# Fitting a minibinder to the surface of an Ig-like domain

A surface of beta strands and loops poses a mixed chemical problem. Nonpolar side chains lie beside acidic ones and exposed backbone, so a binder must cover the greasy parts while replacing the hydrogen bonds that polar groups make with water. Our target, a putative Ig domain-containing protein from Larkinella soli, presents such a site.

The target sequence: MNCQGSGNPDPTNQPPTAPTVSTLSATVNAAFSATLPAFTDGDNDPLTYSATSLPAWLDFAEDTRILSGIPTQAGTFNLTYSATDSKNAKTNVTVTVVVTDGTSNPPTNQPPVAPA

The starting minibinder, 72 residues long: SKKVKMKMYPNPDGSLNFALLHRGKIEIAMYFRDGVYVVFLADGSVIETPSQEEALRILEKAVEEYLKKILN

Predicted structure:
């Protein structure tokens, strides 16, 4: 007899554990690349990676966990980075990419910090 | 070979960006920065030129050679 498990993963399965991902920095019109840290899984299940909410200039390679692209505009971009185990349990983490427009200084309203 | 992607898109200033990605790694790229086009080639070399026409010519040849190589 099956246990009830509607809407949730198998209760004996542990979903993947998200890593901490530091804010990534990129520059408009410069090549950007970053390898995202792996999720871990307490059951050692193989993980399938995915990413959503990517800006058009940004690509994610699932087999290498590499984000890459050449940004076209400055801004802060939040994307969802995910791992799914073999039992369909999925864990998400937000990855933030901050894009600046080259050698521009911060706005004049900010307190001074050690410059370049 | 199977995970090759190519993107080309303009910037608001009218310059062009290009990236050829293989398994998430940028293998060939072109972008405009500091008054010149920068072309990254698959062999790791970098060419800079202010001429968009020259940059595109270098890029097209590099992409063609790269694609022929990975089909073998």

Every structure and outcome here is a computed prediction, untested by experiment. Each candidate makes one substitution in the working design, meaning the best design so far, and is compared with it.

At the start, binder residues Tyr9, Asn17 and Tyr31 gather around target Ile70, while Leu21 and Ile26 rest against the strand carrying target Ser68. Binder Lys5 and Arg23 form salt bridges with target Asp59 and Asp63, respectively.

## The strands facing target Ser68 to Thr72

In the Ala29Leu variant, binding is predicted to be far weaker than in the working design. Ala29, on the binder's third strand, only grazes target Ile70, and with leucine the binder has no reliable placement. The larger side chain may not fit, though there are no dependable new contacts to confirm this.

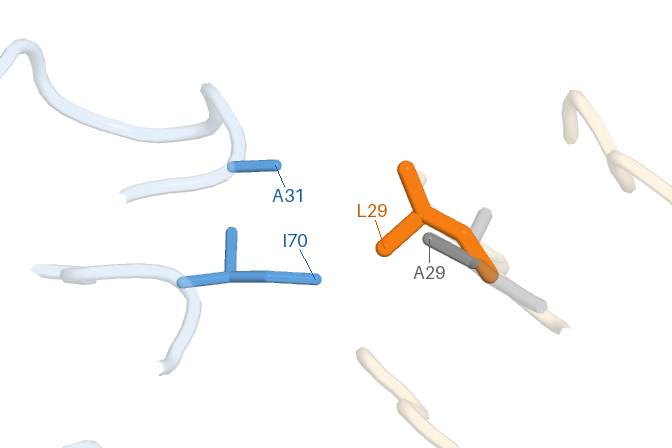
Ala29Leu is shown with the old side chain in gray, the new one in orange, and target Ala31 and Ile70 in blue. Throughout, dashed lines are the polar contacts of just the one model drawn; the discussion ignores those that don't recur across predictions.

After Ile26Thr, the binder is expected to hold the target far more loosely. Also on the third strand, Ile26 lies against target Ala31, Ser68 and Gly69, whereas the threonine candidate finds no convincing position. Threonine keeps the branched shape but is smaller and polar, which suggests that this patch needs nonpolar cover.

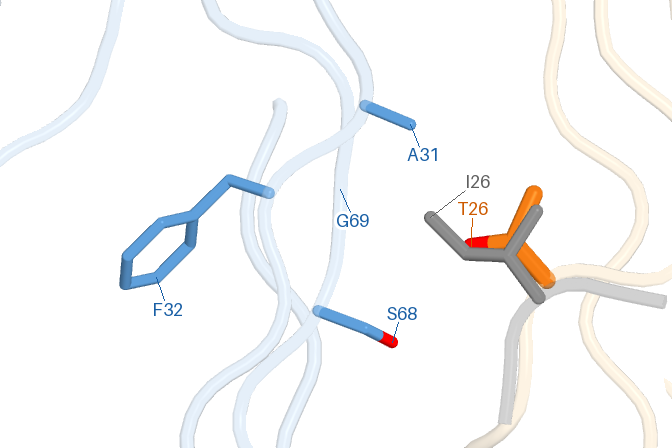
Ile26Thr appears beside target Ala31, Phe32, Ser68 and Gly69.

When Pro10Arg is applied, predicted binding weakens. Pro10, on the binder's first strand, just brushes target Thr72, and with arginine the docking becomes uncertain. Because proline restricts the backbone, its value may lie in shaping the strand more than in that faint contact.

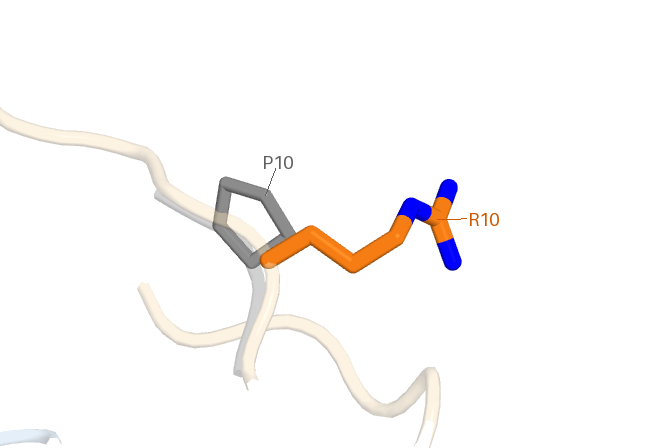
Pro10Arg is shown with no target residue near enough to draw.

The Asn17His variant has a far weaker modelled grip than the working design. Asn17 sits on the binder's second strand against target Ile70, and histidine leaves no trustworthy arrangement of the complex. A rigid imidazole ring may be too bulky for a space that suits a small amide.

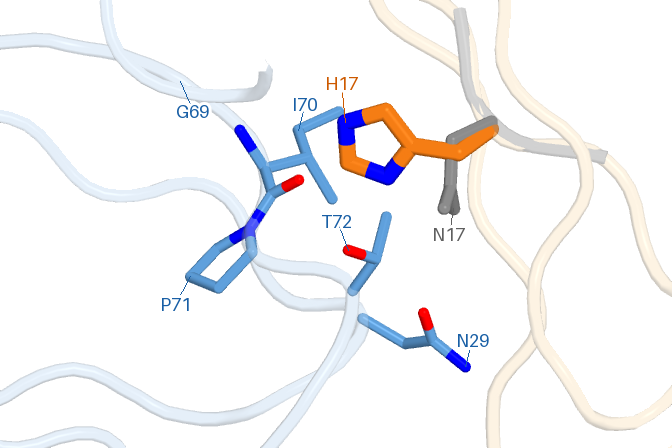
Asn17His, with the variant laid onto the earlier design's pose, is shown near target Asn29, Gly69, Ile70, Pro71 and Thr72.

## The binding sheet and the helix

After Glu60Tyr, the binder is predicted to hold on more tightly, and this candidate becomes the working design. Position 60 lies in the binder's helix, where neither residue keeps contact with the target. Elsewhere, binder Tyr9 settles against target Gly69, giving up Thr72 and its hydrogen bond to the Ile70 backbone, while binder Lys7 loses its bond to the backbone of target Ala56. These changes do not explain the gain, although an indirect effect through the binder's fold is possible.

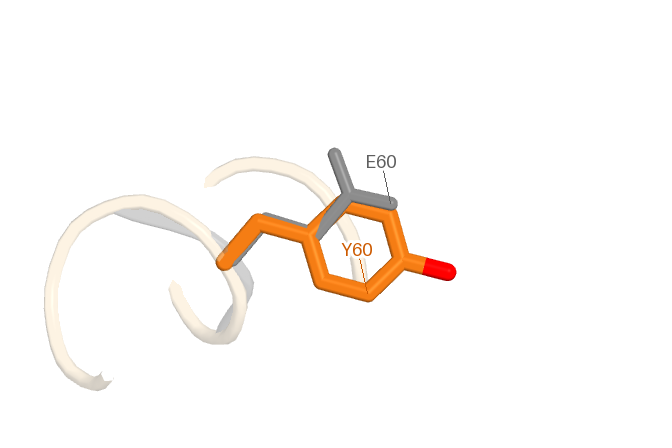
Glu60Tyr is shown with the old binder laid onto the new pose and no target residue within drawing range.

With Pro10Lys applied, the computed association weakens sharply. Proline's light touch on target Thr72 again gives way to an unreliable placement. Lysine and arginine both remove the ring and add a long, positive side chain, so either change could be responsible.

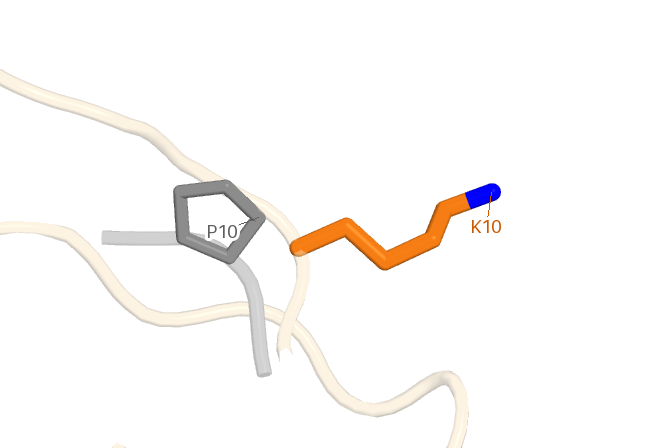
Pro10Lys is seen in close-up, with the target too distant to draw.

In the Met6Ile variant, predicted binding is weaker than in the working design. Neither side chain at this first-strand position engages the target steadily. Binder Tyr9 recovers target Thr72 and the Ile70 backbone bond but stops packing against Gly69 and Ile70, and binder Asn11 slips off Thr72. Branching next to the backbone may nudge the strand that carries both residues.

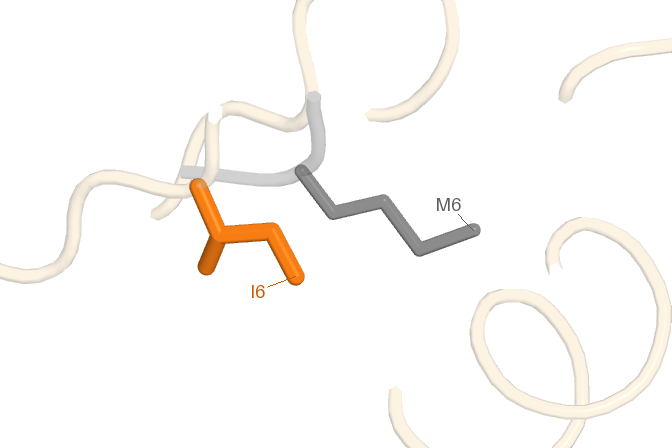
Met6Ile is shown without any nearby target residue.

After Val39Ile, the binder is expected to hold the target more loosely. This fourth-strand position has no lasting target contact with either residue. Binder Lys7 and Tyr9 gain hydrogen bonds to the target backbone, but Tyr9 leaves target Gly69, and binder Asn17 loses both its bond to target Asn29 and its packing against Ile70. The added bulk may disturb the sheet, and the new bonds apparently fail to compensate.

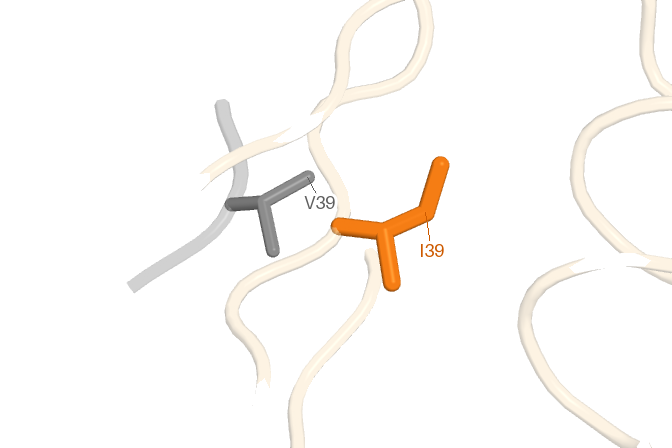
Val39Ile is shown with no target residue close enough to include.

When Ala19Ile is applied, predicted binding strengthens greatly. Alanine, on the binder's second strand, scarcely reaches target Ile70, whereas isoleucine lies across Ser68, Gly69 and Ile70. Glycine has no side chain, so the likely explanation is that isoleucine fills the space above it and buries the neighboring nonpolar surface.

Nearby, binder Lys7 regains its bond to the backbone of target Ala56. Binder Tyr9 trades packing against target Gly69 and Ile70 for Thr72 and the Ile70 backbone bond, and binder Asn11 leaves Thr72. Much the same rearrangement accompanies Met6Ile, which points to the new packing at position 19 as the source of the gain. The working design now carries Glu60Tyr and Ala19Ile.

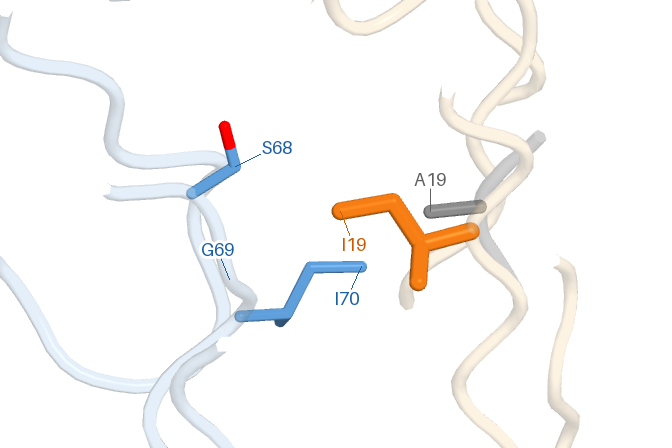
Ala19Ile appears with target Ser68, Gly69 and Ile70.

## The surroundings of the central patch

In the Phe40Trp variant, binding is predicted to be about as strong as in the working design. Neither ring on the binder's fourth strand makes steady target contact. The larger aromatic seems to be tolerated without adding anything, and Phe40 stays.

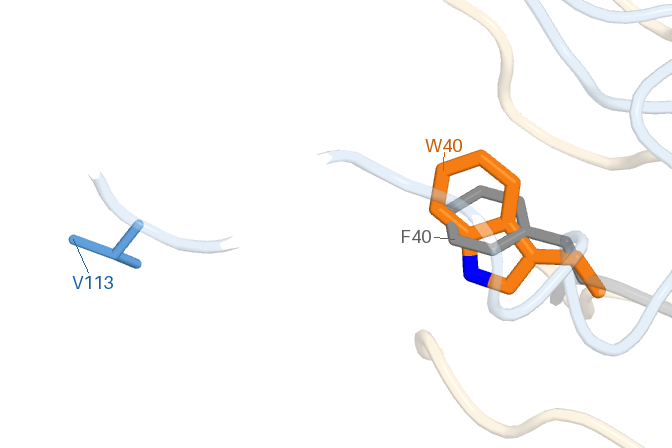
Phe40Trp is shown with target Val113.

After Asp34Glu, the modelled hold on the target is about as tight as before. This binder loop residue keeps its charge and gains a methylene group, yet still finds no lasting partner on the target. The substitution is not carried forward.

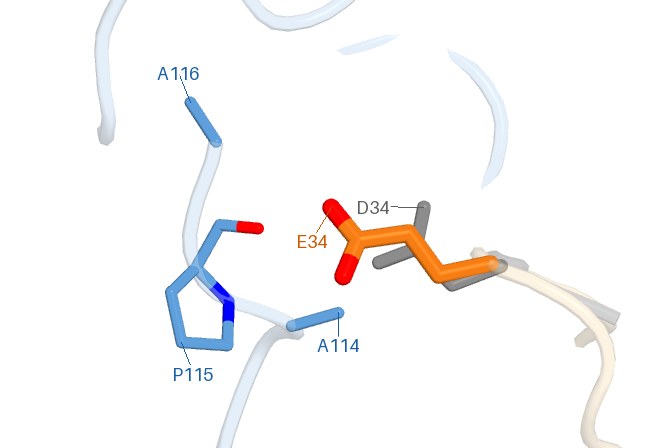
Asp34Glu is shown with target Ala114, Pro115 and Ala116.

When Met30Ile is applied, binding is expected to weaken greatly. Methionine on the binder's third strand skims target Ile70, while isoleucine has no steady contact. Binder Asn11 also loses its hydrogen bond to target Asn29, and binder Asn17 and Ile19 come off target Ile70 and Gly69, respectively. New contacts from binder Lys5 to the target Phe60 backbone and from binder Lys7 to target Asp59 do not make up for this. Flexible methionine may support the sheet in a way that a branched residue cannot.

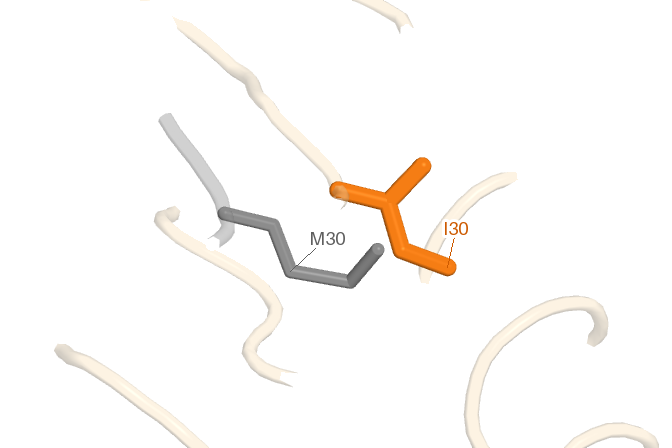
Met30Ile is seen with no target residue in drawing range.

The Phe18His variant is predicted to bind far more weakly than the working design. The marginal contact between this second-strand residue and target Ile70 disappears, and the binder shifts on the target. The gains and losses seen with Met30Ile recur, and binder Tyr9 also meets target Ala56. A smaller, more polar ring probably undermines the packing that positions its neighbors Asn17 and Ile19.

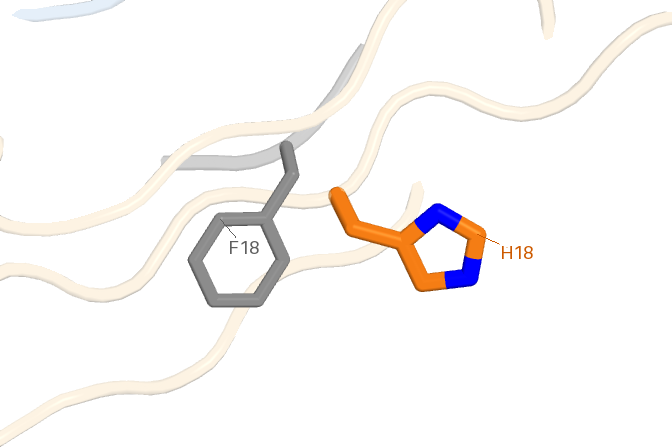
Phe18His is shown without target residues, none being close enough.

## The loops and rim of the interface

After Lys3Arg, the binder should hold on about as tightly, by prediction, and Lys3 is retained. From this binder loop, either residue only brushes target Asp63. Keeping the positive charge seems to preserve a loose encounter without turning it into a salt bridge.

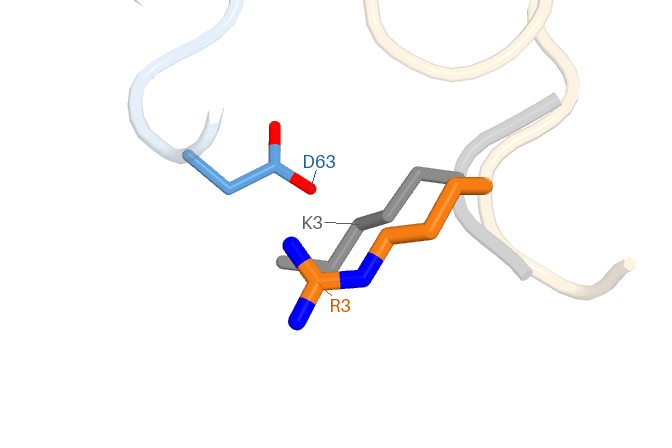
Lys3Arg appears beside target Asp63.

When Asp13Gln is applied, computed binding falls steeply. Both residues in this binder loop make only glancing contact with target Asn29. Farther away, binder Leu21 loses target Ser68, and the backbone of binder Phe32 loses its hydrogen bond to Asn29. Aspartate often stabilizes tight turns, so a longer, neutral side chain may alter the loop and with it the seating of the sheet.

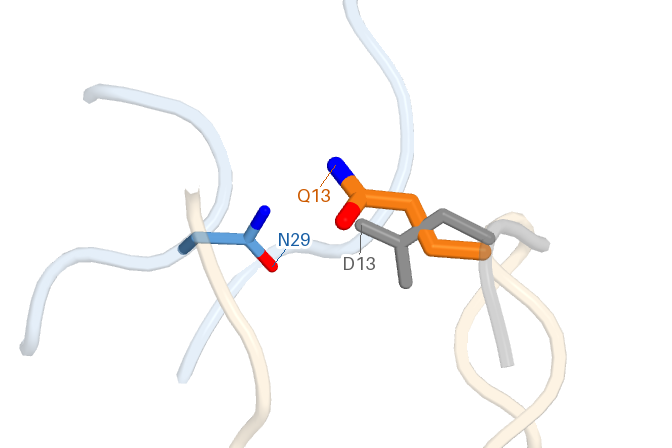
Asp13Gln appears beside target Asn29.

In the Val46Thr variant, predicted binding roughly matches that of the working design, which stays unchanged. Neither residue on the binder's fifth strand keeps contact with the target, so exchanging a methyl group for a hydroxyl appears to cost little here.

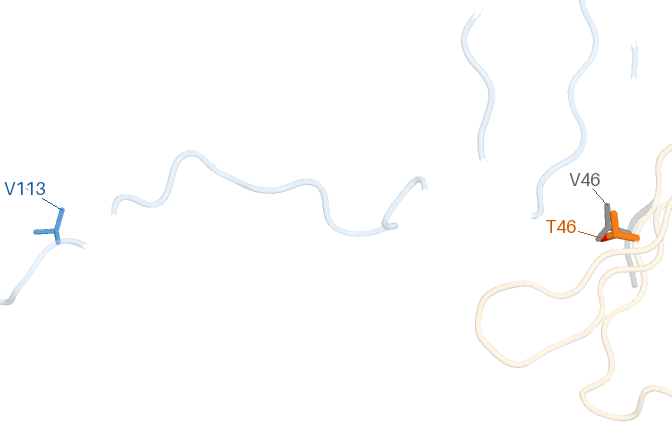
Val46Thr is shown with target Val113.

## The interface as a whole

The best design overall combines Ala19Ile and Glu60Tyr, and it is predicted to bind far better than the starting design, with a confidently modelled interface.

Its sequence: SKKVKMKMYPNPDGSLNFILLHRGKIEIAMYFRDGVYVVFLADGSVIETPSQEEALRILYKAVEEYLKKILN

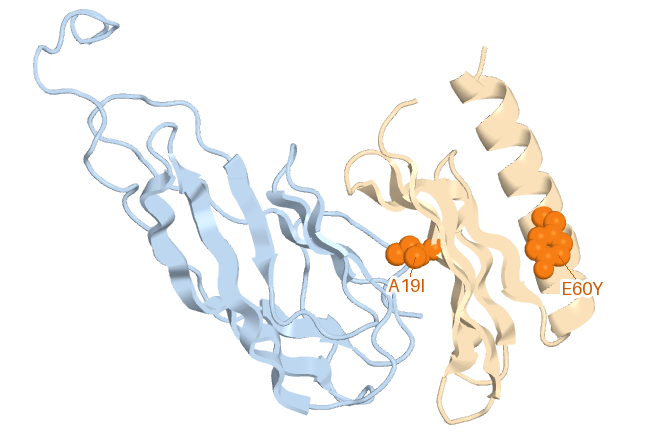
The final complex has the target in pale blue and the binder in pale orange, with the side chains from Ala19Ile and Glu60Tyr as orange spheres.

Above all, the predictions favor well-fitted nonpolar cover over target Ser68, Gly69 and Ile70. Binder Ile19 spans that stretch, the aliphatic Leu21 and Ile26 meet Ser68, and the compact Asn17 and aromatic Tyr31 flank Ile70. Binder Tyr9 adds a ring against target Trp57 and Thr72 and a hydrogen bond to the Ile70 backbone.

Around this center, the favored design pairs its positive Lys5 and Arg23 with target Asp59 and Asp63, and offers target Asn29 hydrogen bonds from Asn11 and the Phe32 backbone. No candidate varies these positions, so their importance is inferred from the structure alone. Tyrosine is preferred to glutamate at binder position 60, for reasons that remain unclear.

The predictions argue against extra bulk at binder positions 17 and 29 and against a small polar residue at 26. They also favor keeping binder Met6, Pro10, Asp13, Phe18, Met30 and Val39, which touch the target little or not at all but may hold the contacting side chains in place.